Side-chain recognition between a minibinder and an Skp chaperone

The target is an Skp family chaperone for outer membrane proteins, from Negativicoccus succinicivorans: MFKTSMMTAVLAAGTVLSACAAGTGVLNVDMALQASPKYQPMVQQMQKVEQQYAPQLKAMEADLNQMKTQQEQQQAMQGKYKALIQSYMQDREKATAALQKDLNKATQEVLRDQKLDIILAQPVQIAAKAKDEKVVDVTPEVAAKLKK

The starting design is a 68-residue minibinder: SDEKLNKVISKLMSELEEGGAKNPSEAAFLLREAMSQVPPEDREFVKMFFFVFLRRNGLSEFYFFFLQ

The binder's third helix lies against a helical stretch of the target, where the hydrophobic Met60, Met77, Ile85 and Met89 are bordered by glutamates and glutamines. The binder's first helix also touches this site, and its chain ends in a loop that forms a tail. All structures and outcomes here are computed predictions, untested by experiment. Each variant is made from, and compared with, the template, the best design so far.

The first variant has tryptophan in place of Arg56, which touches target Glu61 and hydrogen-bonds to Asn65, and aspartate in place of the binder's own Glu61, which has no steady partner. Bearing these changes, the binder is predicted to bind with about unchanged strength. Trp56 meets target Glu61, Leu64 and Gln73, and Asp61 forms a salt bridge with target Arg92, gains that lost contacts may offset.

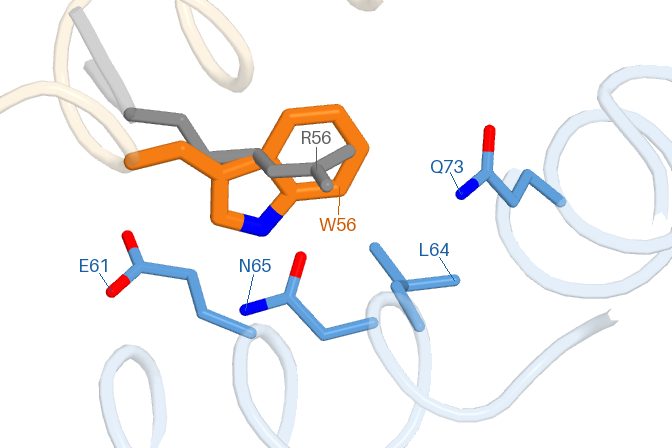
Tryptophan (new, orange) in place of Arg56 (old, gray), with target Glu61, Leu64, Asn65 and Gln73 (blue). Here and below, any dashes link polar atoms that lie close in one sampled model; the text follows the consensus of the predictions, so the two can differ.

Next, serine stands in place of Glu44, which hydrogen-bonds to target Gln86, and tryptophan in place of Arg55, which forms salt bridges with target Glu50 and Glu61. Under these changes, predicted binding is far worse. Ser44 has no steady contact, while Trp55 hydrogen-bonds to target Glu50. The serine's short reach or the indole's bulk could be responsible.

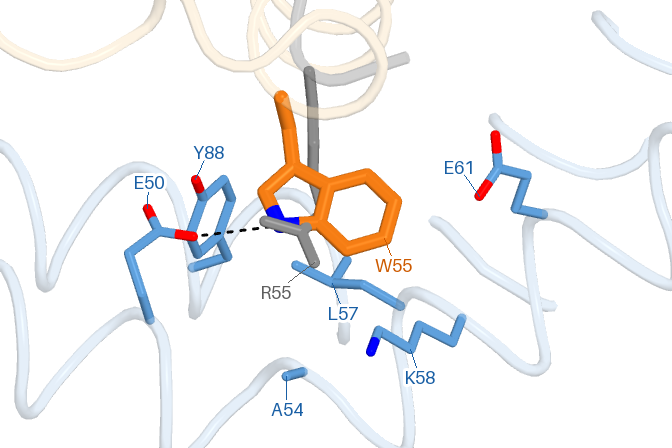
Tryptophan in place of Arg55, with target Glu50, Leu57, Lys58 and Glu61.

Another variant puts glutamate in place of Met48 and tryptophan in place of Val52, both of which rest on target Met77 and Ile85. Judged against the template, its modelled hold is far looser. No reliable bound arrangement emerges, plausibly because this hydrophobic patch cannot accommodate a charge, a large ring, or both.

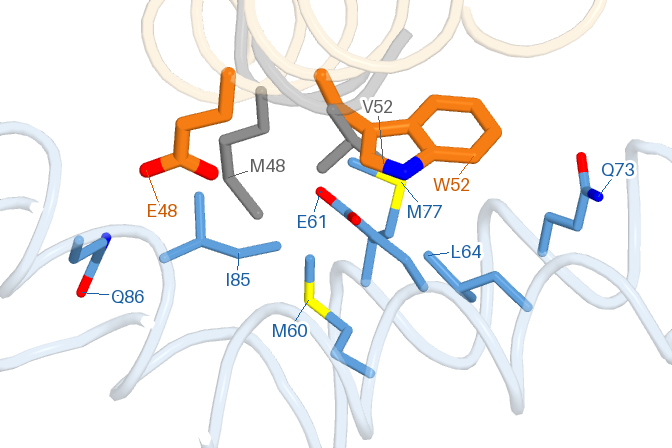
Glutamate and tryptophan in place of Met48 and Val52, with target Met60, Met77 and Ile85.

Histidine in place of Ile9, which touches target Gln70 and Gln74 from the first helix, accompanies tyrosine in place of Phe49, which lies on target Met77. The binder is predicted to bind less strongly. Tyr49 keeps its partner, but His9 disengages and the binder shifts, drawing Met48 off target Met77. Added polarity may disturb the packing.

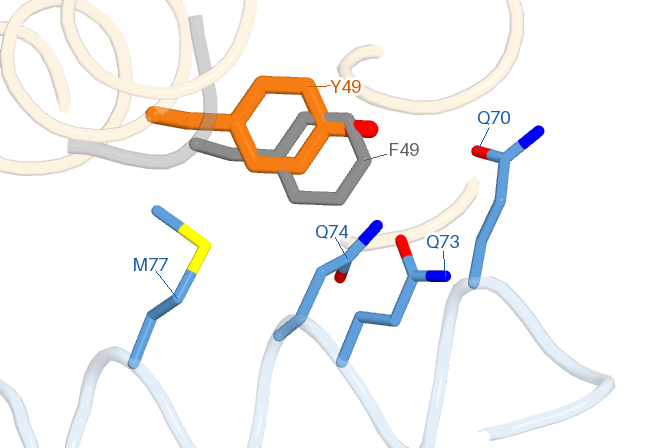
Tyrosine in place of Phe49, with target Gln74 and Met77.

Proline in place of Phe45, which covers target Gln74, Met77 and Gln78, comes with tryptophan in place of Phe64, an unengaged tail residue. Predicted binding is essentially unaffected. The binder shifts, Pro45 keeps only target Gln78, and Trp64 settles against target Leu33, Met42 and Leu99, perhaps balancing the loss.

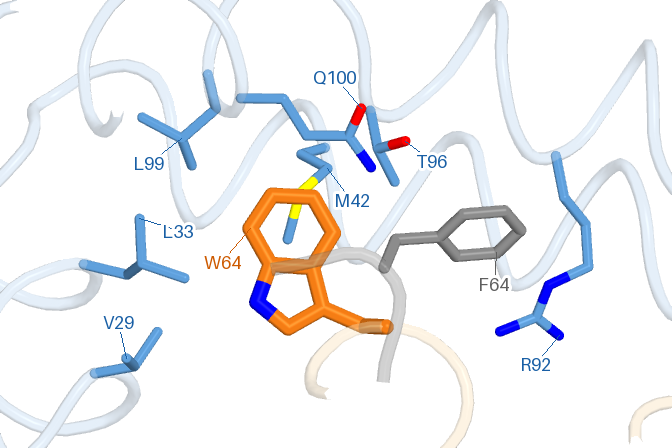
Tryptophan in place of Phe64, with target Leu33, Met42 and Leu99.

The next variant has valine in place of the salt-bridging Arg55 and glutamate in place of Ser60, whose backbone hydrogen-bonds to target Arg92. Its computed hold is far looser than the template's. With no dependable structure, any reason is tentative: valine may be too short to cover target Leu57 and Glu61.

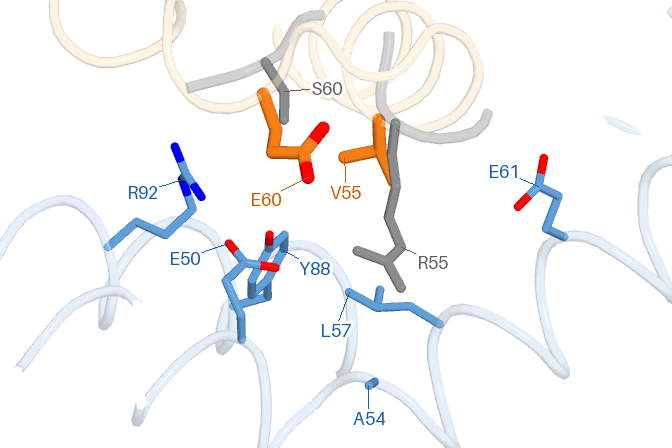
Valine and glutamate in place of Arg55 and Ser60, with target Glu50, Glu61 and Arg92.

Asparagine in place of Ser60, the partner of target Arg92, is paired with tyrosine in place of Phe66, which grazes target Gln122. The binder is expected to bind about as strongly as before. Asn60 loses the hydrogen bond, while Tyr66 meets target Val29 and Ala121, possibly an even exchange.

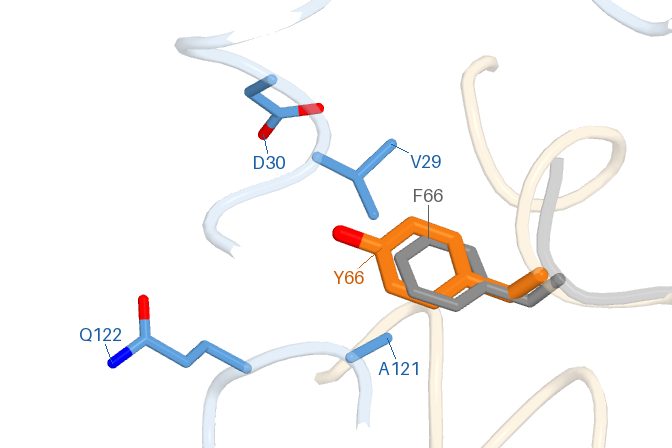
Tyrosine in place of Phe66, with target Val29, Ala121 and Gln122.

Phenylalanine in place of Leu5, which brushes target Gln78, joins aspartate in place of Glu44, the partner of target Gln86. Under this pair, predicted binding is worse. Phe5 makes little contact, and Asp44, a carbon shorter than glutamate, seems unable to reach the glutamine.

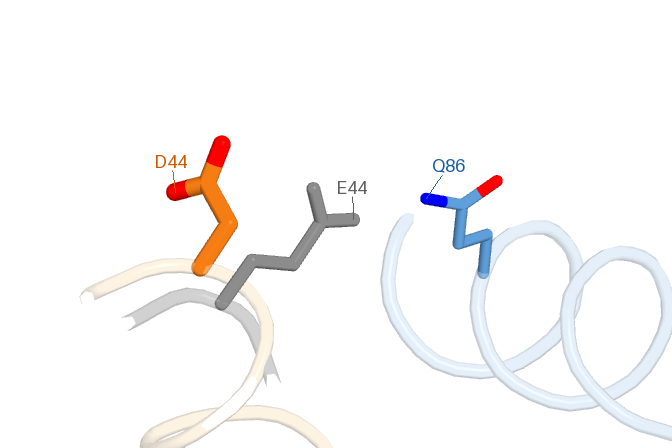
Aspartate in place of Glu44, with target Gln86.

A further variant has tyrosine in place of Asn6, whose backbone hydrogen-bonds to target Gln70, and tryptophan in place of Phe65, which skims target Gln100. Its modelled hold is neither firmer nor looser. Tyr6 trades the bond for packing against target Gln74, and Trp65 stays peripheral, so the larger rings apparently add little.

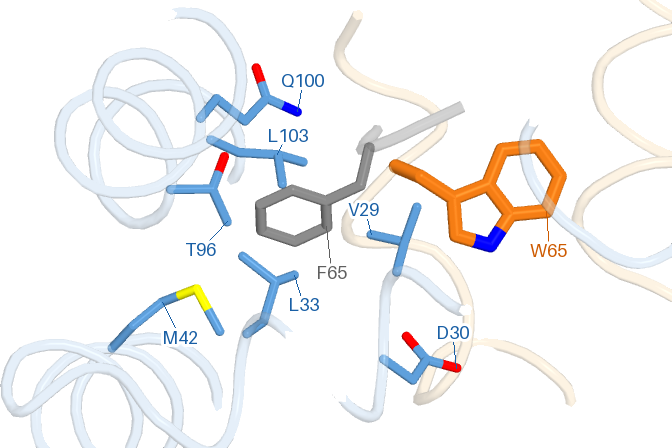
Tryptophan in place of Phe65, with target Leu33, Gln100 and Leu103.

Methionine then stands in place of both Phe45, which covers target Gln74, Met77 and Gln78, and the unengaged Phe64. The binder is predicted to bind with much the same strength. Met45 keeps only target Gln78 and Met64 reaches target Met42, suggesting that position 45 needs no ring.

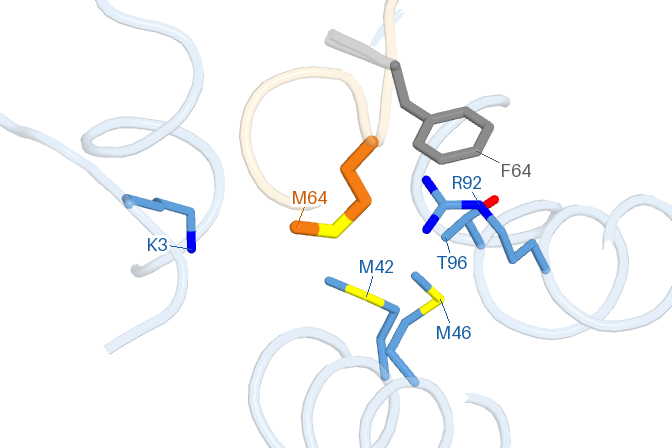
Methionine in place of Phe64, with the old binder overlaid on the new arrangement and target Met42, Met46 and Arg92.

Valine in place of Phe51, which lies against target Met89 and Arg92, comes with tyrosine in place of Arg55, the partner of target Glu50 and Glu61. Under both changes, predicted binding is better, and this variant becomes the template. Val51 fits against target Tyr88 and Met89. Tyr55 covers target Leu57 and Glu61 and hydrogen-bonds to the backbone of Lys58, while binder Ser60 bonds to target Glu50. Good shape and hydrogen bonds seem able to replace the salt bridges, though neither change can be credited alone.

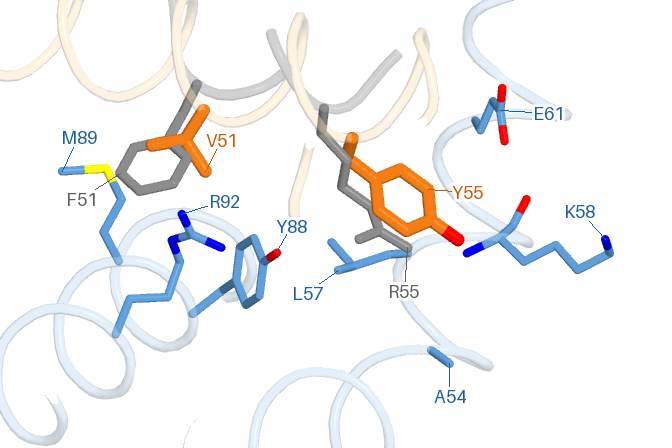
Valine and tyrosine in place of Phe51 and Arg55, with target Leu57, Lys58, Tyr88 and Met89.

Arginine in place of Ser25, a second-helix residue grazing target Ala121 and Gln122, accompanies leucine in place of Phe62, whose backbone bonds to target Arg92. Judged against the new template, the modelled hold is looser. Arg25 gains a salt bridge with target Asp30 and Leu62 keeps the backbone bond, so the contacts do not explain the decline.

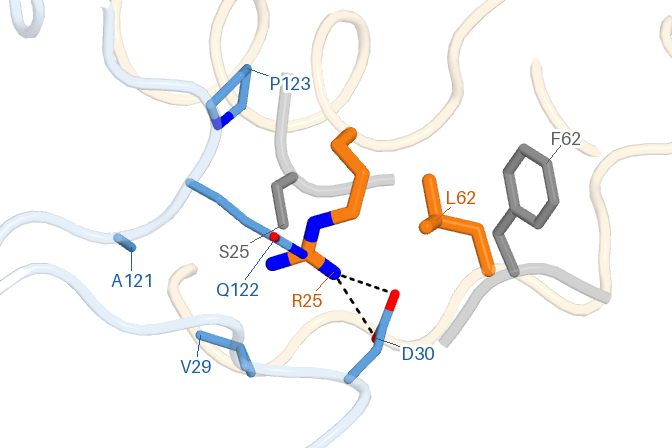
Arginine and leucine in place of Ser25 and Phe62, with target Asp30, Ala121 and Gln122.

Leucine in place of Phe45, still on target Gln74, Met77 and Gln78, joins methionine in place of Arg56, which hydrogen-bonds to target Asn65 and Gln73. Bearing both, the binder is predicted to bind more strongly, and it becomes the template. Leu45 touches only target Gln78, and Met56 only target Glu61. The benefit may arise in the second helix, where Ser25 now hydrogen-bonds to target Asp30 and Phe29 rests on target Pro123.

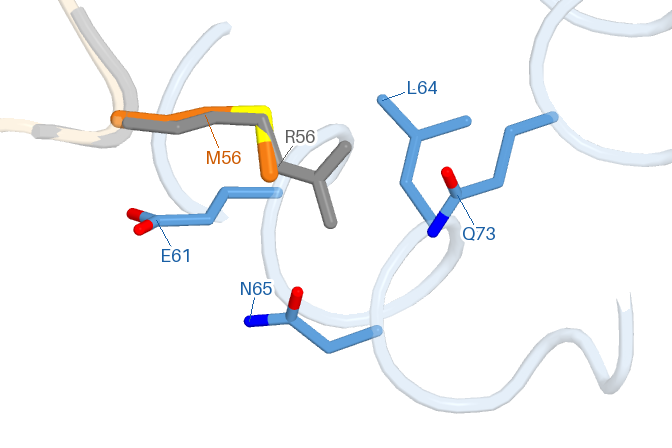
Methionine in place of Arg56, with target Glu61, Leu64, Asn65 and Gln73.

In the tail, isoleucine in place of the unengaged Leu59 accompanies tyrosine in place of Phe66, whose backbone now bonds to target Gln100. Predicted binding is worse. Ile59 remains unengaged, Tyr66 moves to target Val29 and Ala121, and binder Pro24 and Ser25 leave target Asp30, probably a poor exchange.

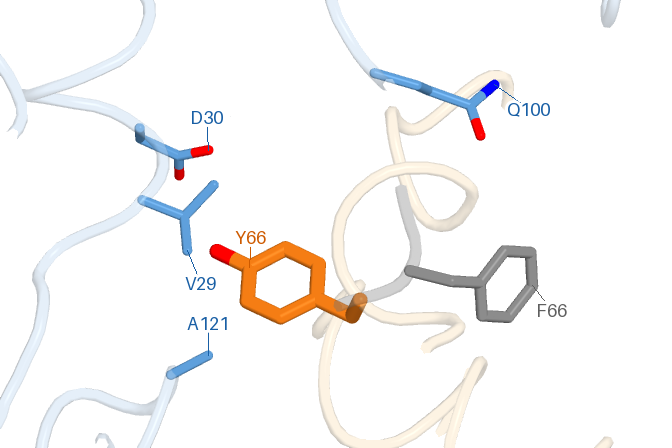
Tyrosine in place of Phe66, with target Val29, Asp30, Gln100 and Ala121.

The same tyrosine in place of Phe66 is next paired with phenylalanine in place of Tyr63, which lies against target Leu33 and Met42 and hydrogen-bonds to Tyr39. The computed hold is looser. Tyr66 keeps the bond to target Gln100, but Phe63 slides toward target Val43 and Met46, suggesting that the lost hydroxyl positions the ring.

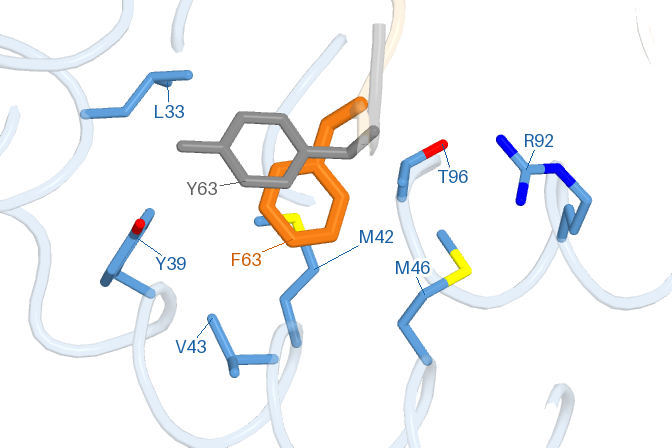
Phenylalanine in place of Tyr63, with target Tyr39, Met42, Val43 and Met46.

Another variant restores arginine in place of Met56, which touches target Glu61, and puts phenylalanine in place of Tyr63, the partner of target Tyr39. The binder is expected to bind less strongly. Arg56 regains its hydrogen bonds, but Phe63 again leaves target Tyr39 and contact with target Asp30 thins, losses that may outweigh the recovery.

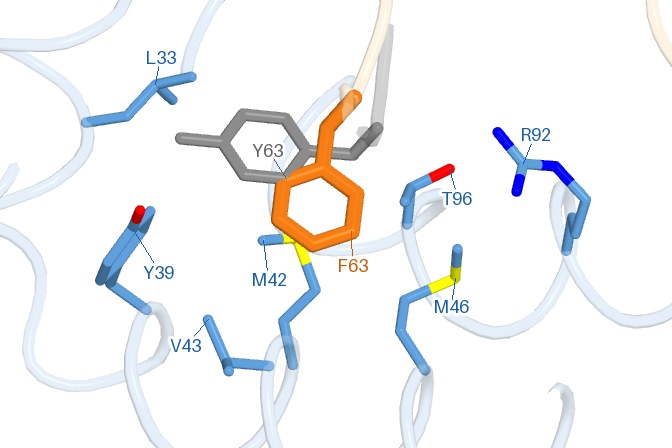
Phenylalanine in place of Tyr63, with target Leu33, Tyr39, Met42 and Met46.

Serine in place of Leu45, which rests on target Gln78, comes with asparagine in place of Phe66, the backbone partner of target Gln100. Under these changes, modelled binding is worse. Both new residues hydrogen-bond to those partners, but Tyr63 loses target Leu33 and Leu67 loses target Leu27. Polar replacements may loosen the hydrophobic packing.

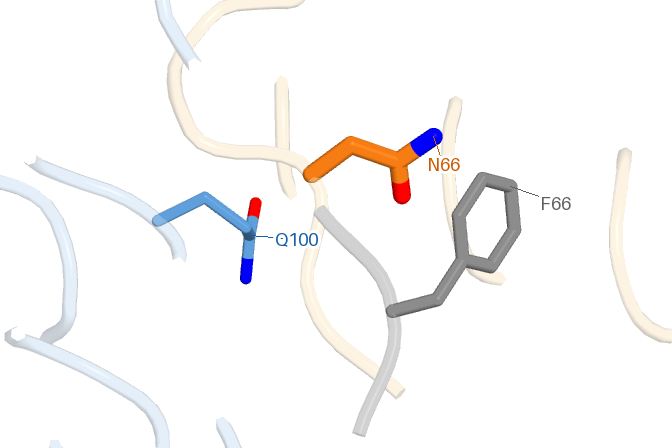
Asparagine in place of Phe66, with the old binder overlaid on the new arrangement and target Gln100.

Alanine in place of Asn23, a loop residue brushing target Asp30, joins lysine in place of Phe29, which lies on target Pro123. The predicted hold is far looser. Neither new residue finds a steady partner, and binder Pro24 also leaves target Asp30, suggesting that the second helix is unseated.

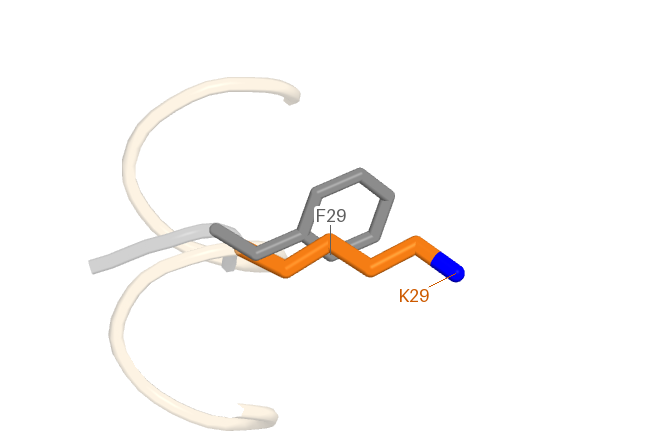
Lysine in place of Phe29, with the old binder overlaid on the new arrangement and no target residue near enough to draw.

The best design carries Leu45, Val51, Tyr55 and Met56, and is predicted to bind far better than the starting design, with a confidently modelled interface: SDEKLNKVISKLMSELEEGGAKNPSEAAFLLREAMSQVPPEDRELVKMFFVVFLYMNGLSEFYFFFLQ

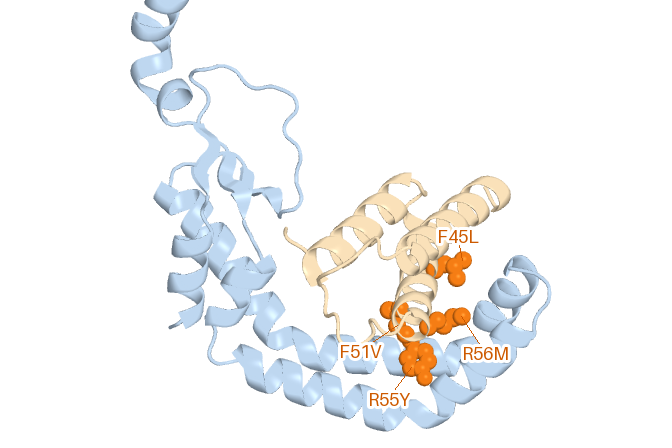
The final complex, with the target pale blue, the binder pale orange and the changed side chains as orange spheres.

The predictions favor a hydrophobic face on the binder's third helix, with Met48, Phe49, Val51 and Val52 against the target's methionine-rich patch. Beside it they favor Tyr55 together with Val51, and Leu45 together with Met56, each tested as a pair. In the second helix, Ser25 supplies hydrogen bonds to target Asp30 and Phe29 a ring for target Pro123. In the tail, Tyr63 bonds to target Tyr39, while the hydrophobic Phe65 and Leu67 cover a leucine-rich surface.

The predictions disfavor charge at binder position 48 combined with bulk at 52, shorter side chains at 44, valine or tryptophan at 55, lysine at 29, and loss of the hydroxyl at 63, although each was seen only alongside another change. A new salt bridge does not by itself ensure better predicted binding.